The target is an Hpt (histidine phosphotransfer) domain-containing protein from Planctomycetota. The site is a mostly helical surface that mixes exposed leucines with charged side chains, and the binder is a nanobody.

Target sequence: MEKENFNINEALSRLDGDAGLLRELAGLFLENYPAQLEGIQSAVAQNDSKALENAAHNIKGSAGVICAKPVFEVAQRLEIMGKENNLTSVKEIYATLEKELGRLRSKLEAIIVENPL

Starting nanobody: QVQLVESGGGVVQAGGSLRLSCAASGSIFGLNIMAWYRQAPGNVRRLVAAISSLGRYTNYEDSVRGRFTISRDNAENTVSLQMNSLKPEDTAIYYCNVRYVIGGRIRRSDSWGQGTQVTVSS

Backbone model:
């Protein structure tokens, strides 16, 4: 039984019920996360712990703004791995991030289409 | 700090058009949302339109949807508002502002410019 990777009600609550702002932040996330993910992919491919920490920090921040907990948690894990210079299993954690981003993208796109405001 | 200067307002007849421009002086870094607000006499400042950093996503107040178009030019650090089919109720001072994503939070710039007056006569 899998639970939602994105809780729209929690995100709205943190934004004081401002659905317009949530839609704006969803759009901002969708347009920018591909470049953020490329940064992580490059850091993993180069085995570059400092680049990984910085790139993971960025997408963790973006996920936090919209309360996307699964993405936030995986990004935080990648950030810690970079900070500690311990990249054991980093490629597997990167693959998990890609999967969670795909699920998040679908939900955010639905928010934008179903609420075209 | 960024400074924002609005221009392009004026007096126009109902049904007319105006194009507002907002120039940002200083550096805008990172993820941001630029927006137009308006304030009619005796009322609070309200959001009119917003646009994402790369310009792919927009949001409009219901009363202006289909009539107003927001756009941005990142090379020139400007945001514009094309206003068509203007109505007397669009009369207001129009302001631009920027919201930043910092530390996992969204924050608005603290300062407002003087704005640009739009007056729509019937």
């Amino acid at each position: 039984m899998e639970k939602e990777n994105f809780n729209i009600n929690e995100a709205l609550s943190r934004l004081d019920g401002d659905a317009g702002l949530l839609r704006e932040l969803a759009g901002l996330f969708l347009e920018n996360y591909p470049a953020q993910l490329e940064g992580i992919q490059s850091a993993v491919a180069q085995n570059d712990s400092k680049a990984l920490e910085n790139a993971a920090h960025n997408i963790k921040g973006s996920a936090g703004v919209i309360c996307a907990k699964p993405v936030f948690e995986v990004a935080q894990r990648l950030e810690i791995m970079g900070k500690e210079n311990n990249l054991t299993s980093v490629k597997e954690i990167y693959a998990t991030l890609e999967k969670e981003l795909g699920r998040l993208r679908s939900k955010l796109e639905a928010i934008i289409v179903e609420n075209p405001l | 700090q960024v400074q924002l200067v609005e221009s392009g307002g004026g007096v126009v007849q109902a049904g007319g058009s105006l194009r507002l421009s907002c120039a940002a002086s200083g550096s805008i870094f990172g993820l941001n949302i630029m927006a137009w607000y308006r304030q009619a006499p005796g009322n609070v400042r309200r959001l009119v339109a917003a646009i994402s950093s790369l310009g792919r996503y927009t949001n409009y107040e219901d009363s202006v949807r289909g009539r107003f178009t927001i756009s941005r030019d990142n090379a020139e650090n400007t945001v514009s508002l094309q206003m068509n089919s203007l109505k007397p109720e669009d009369t207001a001072i129009y302001y631009c502002n920027v919201r930043y994503v910092i530390g996992g939070r969204i924050r608005r710039s603290d300062s407002w410019g003087q704005g640009t007056q739009v007056t729509v006569s019937s």

All structures and outcomes here come from computation, with nothing measured at the bench. Numbering runs sequentially along each chain and follows no antibody scheme. Every edit is on the nanobody, and each mutant is built from and compared with the best design so far, called the reference.

The first mutant is Y57R, in CDR2, where the tyrosine lies against target G27, L30, E31 and I112. It ranks far worse, and the model cannot place it on the target with confidence. That largely nonpolar patch probably suits a flat aromatic ring much better than a flexible, charged side chain.

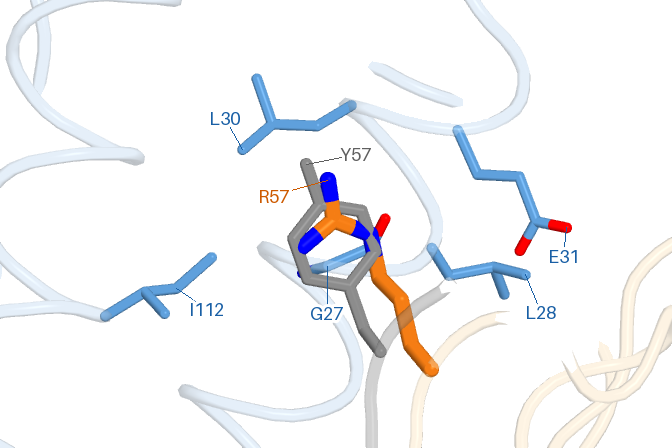
Y57R beside target G27, L30, E31 and I112, with the old side chain gray, the new one orange and target residues blue. Here and below, any dashes link polar atoms that lie close in one sampled model; some don't hold up in repeat predictions, and the text doesn't count them.

L54R/G55D/Y57F changes three CDR2 residues. L54 touches target E31 and hydrogen bonds to it through the backbone, G55 grazes it, and Y57 covers the patch just described. This mutant is expected to be a much weaker binder, and no reliable pose emerges. An aspartate near target E31 could be repelled, and the loop may need glycine's flexibility, but the three effects cannot be separated.

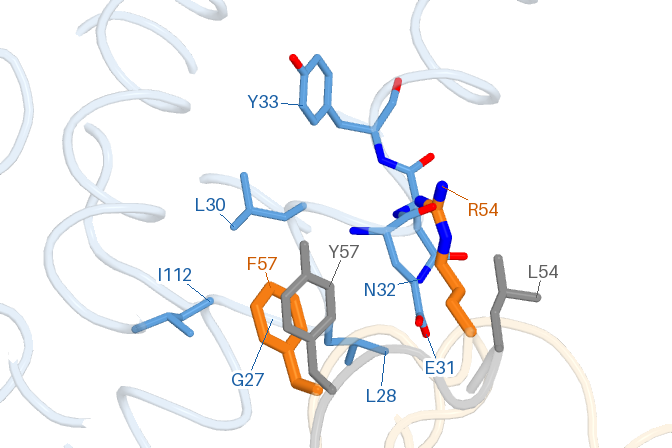
Y57F and L54R laid onto the reference pose, near target L30, E31, N32 and I112.

S52T adds a methyl group to a CDR2 serine that rests on target L28 and hydrogen bonds to E31. The mutant ranks better and becomes the reference. Threonine makes the same contacts, so they don't explain the gain. Its branched side chain may hold the hydroxyl more steadily in position.

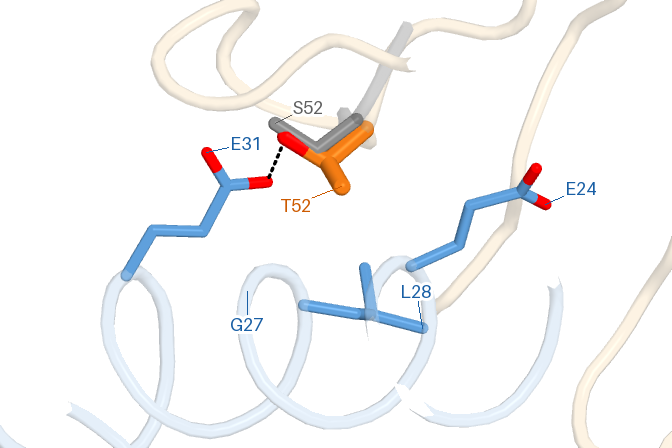
S52T with target E24, G27, L28 and E31.

In S53N/T58F, also in CDR2, the serine's backbone bonds to target E31, while the threonine only brushes target L117. The ranking hardly moves, and neither edit is kept. N53 trades the old bond for one to target N32 and a contact with L28, plausibly an even exchange. F58 finds no lasting partner.

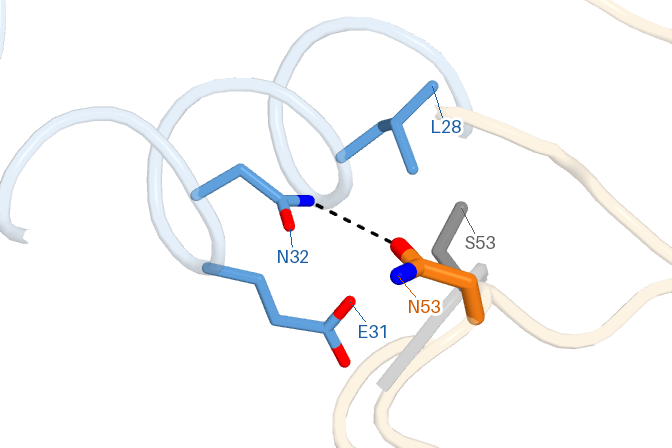
S53N with target L28, E31 and N32.

L54F/G104Y replaces the CDR2 leucine on target E31 and a CDR3 glycine that shares a backbone-to-backbone hydrogen bond with target V65. The pair ranks worse. F54 keeps the leucine's contacts, while Y104 bonds to target K60 and lies against K60, G61, G64 and F72. Losing the V65 bond may outweigh that extra surface, though either edit could be responsible.

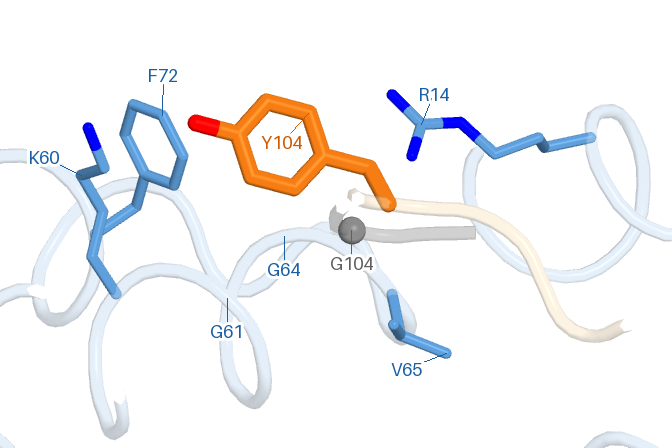
G104Y among target K60, G61, G64, V65 and F72.

L31A/T52K shortens the CDR1 leucine that sits on target L28 and N32, and puts lysine in place of the threonine touching target L28 and E31. A much weaker binder is expected, with no dependable pose to inspect. Lysine beside a glutamate looks attractive on paper, but it may be too long for this spot, and alanine gives up nonpolar surface at the same time.

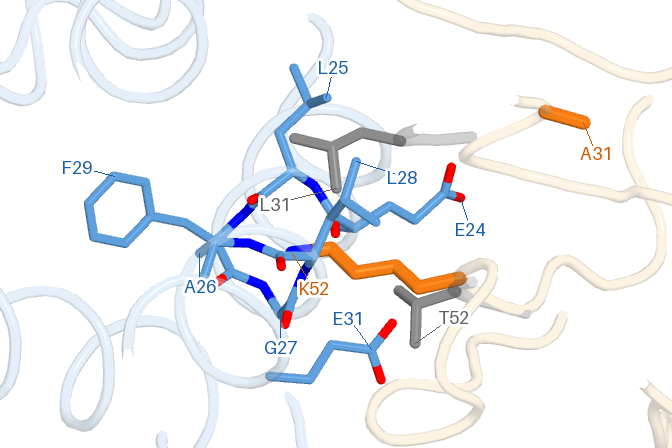
T52K and L31A laid onto the reference pose, near target E24, G27, L28 and E31.

R99L/Y100W is in CDR3, where R99 forms a salt bridge with target E24 and Y100 has no consistent contact. It ranks better, and both edits join S52T in the reference. L99 lightly touches target L21 and L25, while W100 still has no steady partner. Binder T52, V101 and I106 pick up target G27, L28 and V65 respectively, and I106 leaves target L25. A leucine among leucines may be worth more than a salt bridge whose charges must shed water, but W100 could also contribute by shaping the loop.

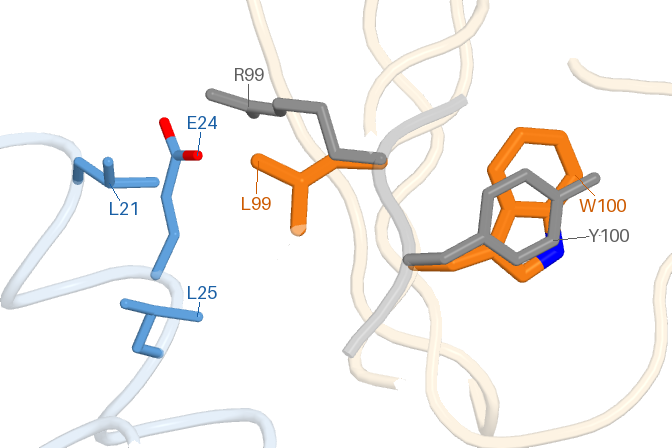
R99L and Y100W with target L21, E24 and L25.

S53H puts a ring on the CDR2 residue whose backbone bonds to target E31. The result ranks worse. That bond survives, but binder N59 shifts its packing from target E24 to R23, and binder T58 gains a backbone bond to the same arginine. The bulkier side chain may nudge CDR2 into a poorer fit.

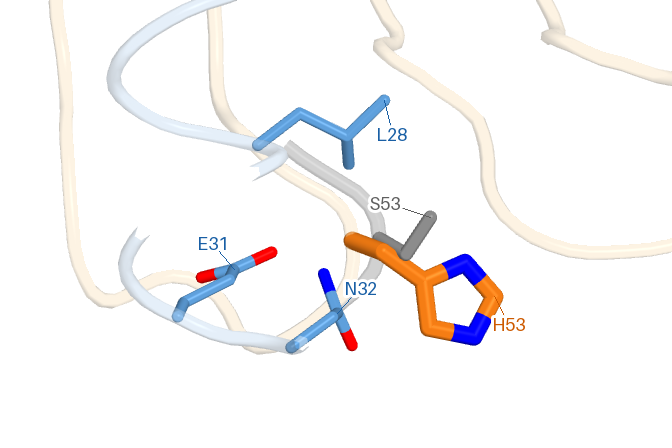
S53H beside target L28, E31 and N32.

L31F enlarges the CDR1 leucine lying on target L28 and N32. This single edit is expected to give a much weaker binder. F31 keeps both contacts and reaches target Q36, but binder V101 comes off target L28. Perhaps the rigid ring props the interface apart, so that touching more residues here spoils the fit nearby.

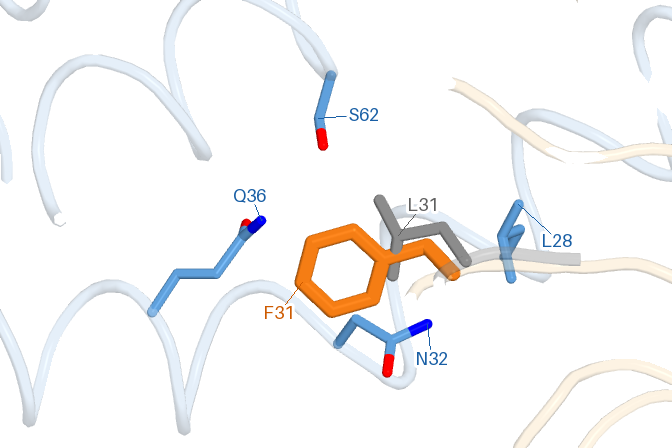
L31F with target L28, N32, Q36 and S62.

S53P/R105K alters the serine with the backbone bond to target E31, plus a CDR3 arginine that skims target V65. It ranks far worse. P53 touches target L28 but lacks the bond, as proline has no amide hydrogen to donate. Binder L31 and T52 lose target L28, and binder R56 ends up near the target's own R105, a like charge. The new lysine skims V65 as before, so a loop distorted by proline is the likelier cause, though it is not tested alone.

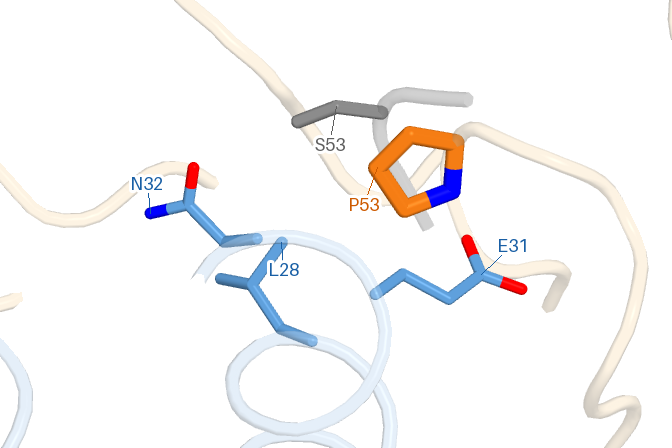
S53P beside target L28, E31 and N32.

L31P/I33S/L54R replaces three hydrophobic residues. In CDR1, L31 contacts target L28 and N32, and I33 contacts target E24 and L28; in CDR2, L54 sits on target E31. The mutant is expected to be a stronger binder, and all three edits enter the reference.

The pose shifts. P31 retains target N32, and R54 adds a hydrogen bond to the backbone of target E31. S33 and binder framework residue Y37 now both hydrogen bond to target E24, which binder N59 releases. Framework L47 meets target G20, and T52 leaves target L28. Offering a carboxylate two hydroxyls in place of an isoleucine is a plausible source of the gain, but no single edit can take the credit. L54R also appears in the poorly ranked L54R/G55D/Y57F, a reminder that a losing combination does not rule out each of its parts.

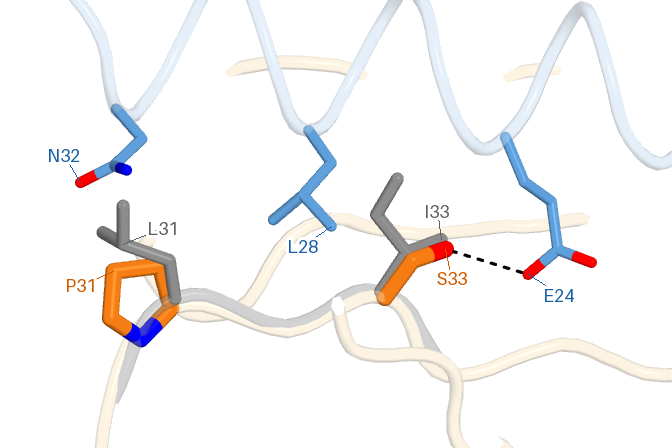
L31P and I33S with target E24, L28 and N32, the old binder laid onto the new pose.

R56G strips the side chain from a CDR2 residue that leans on target E31 and bonds to it through the backbone. It ranks about the same and is not adopted. Glycine preserves the bond, and binder V101 gains target L28, suggesting that the main chain does the useful work at position 56.

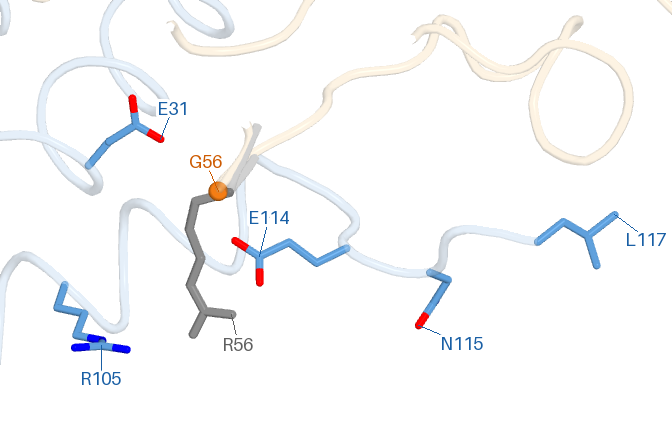
R56G with target E31, R105, E114, N115 and L117.

T58L changes a CDR2 threonine that has no stable contact in this pose. Predicted binding is essentially unchanged, so the reference stands. L58 only grazes target I112, N115 and L117, probably too loosely to matter.

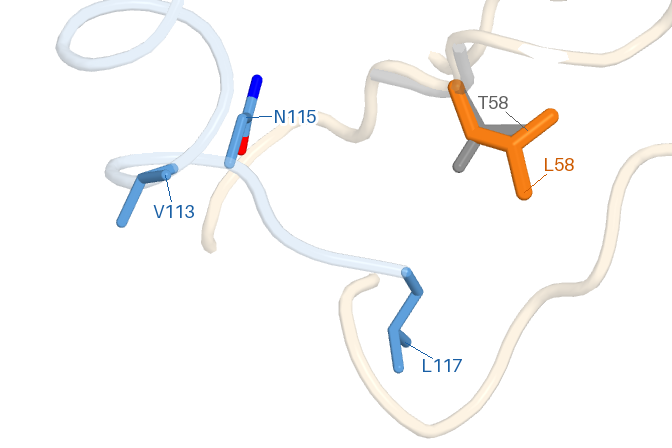
T58L near target V113, N115 and L117.

T52Y replaces the threonine that now nestles against target G27 and E31 and hydrogen bonds to the latter. This one ranks worse. The tyrosine spreads over target E24, G27, L28 and E31 and bonds to the backbone of R23, but binder positions 52 and 53 both lose their hydrogen bonds to E31. The wider contact apparently fails to repay that loss.

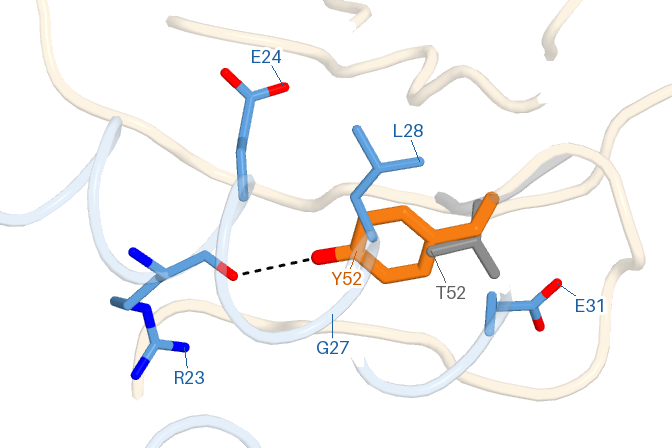
T52Y among target R23, E24, G27, L28 and E31.

T52L puts a purely nonpolar side chain at that same spot against target G27 and E31. It ranks far worse. Leucine touches both, plus target L28, but cannot hydrogen bond to E31. Binder G55 loses its E31 bond too, and framework Y37 and L47 stop packing against target E24. Taken together, the edits at 52 suggest a need for a short side chain carrying a hydroxyl.

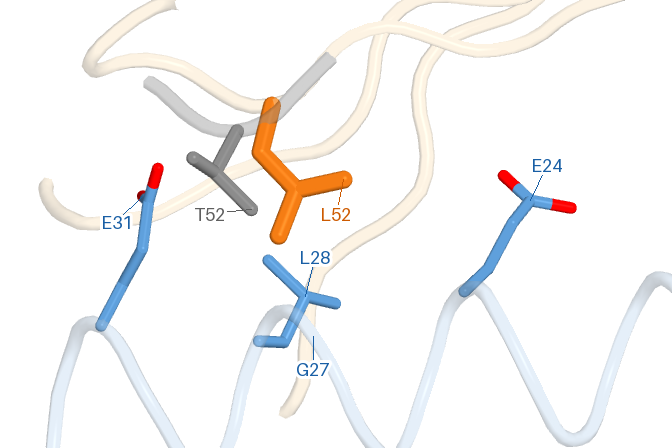
T52L with target E24, G27, L28 and E31.

R56G/G103F again removes the arginine resting on target E31, and also changes a CDR3 glycine with no regular contact. It ranks level with the reference, and neither edit is carried forward. G56 keeps its backbone bond and F103 reaches target H57. Since R56G alone is neutral, the new aromatic contact seems to add little.

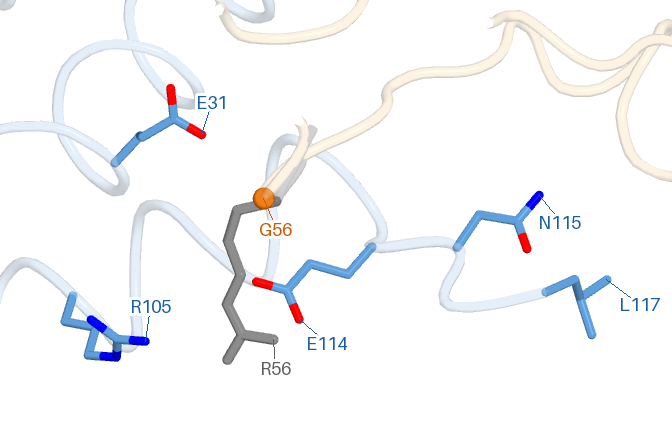
R56G in the double mutant, with target E31, R105, E114, N115 and L117.

The best design overall is L31P/I33S/S52T/L54R/R99L/Y100W, which ranks far better than the start and has a confidently predicted interface.

Its sequence: QVQLVESGGGVVQAGGSLRLSCAASGSIFGPNSMAWYRQAPGNVRRLVAAITSRGRYTNYEDSVRGRFTISRDNAENTVSLQMNSLKPEDTAIYYCNVLWVIGGRIRRSDSWGQGTQVTVSS

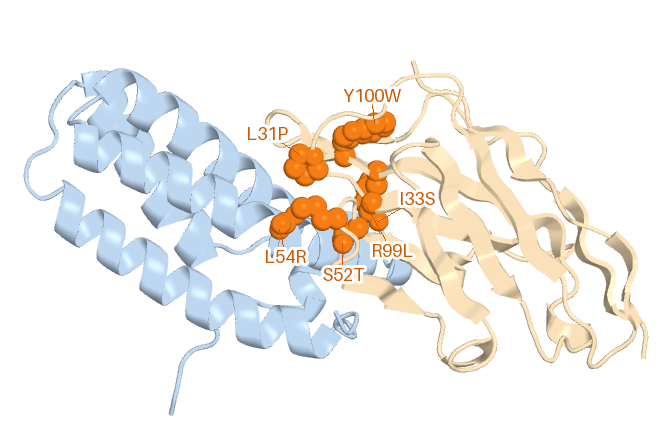
The whole final complex, with the target pale blue, the binder pale orange and side chains that differ from the start as orange spheres.

The predictions favor a binder organized around two target glutamates. E31 is held by the backbone of binder residues 53 to 56 and by small hydroxyl side chains, threonine at 52 and serine at 53, with binder Y57 covering target L30 alongside. E24 takes hydrogen bonds from binder S33 and Y37 and a salt bridge from binder R108. The target's nonpolar patch of L21, L25 and V65 is matched by aliphatic CDR3 residues, L99, V101 and I106. Binder P31, S33 and R54 are supported only as a set, as are L99 and W100.

On the nanobody, the predictions argue against long side chains at 52, histidine and probably proline at 53, phenylalanine at 31 and arginine at 57. Positions 56, 58 and 103 tolerate the edits tried without benefit. Above all, they favor preserving the hydrogen bonds to the two glutamates over adding bulk to reach more of the target.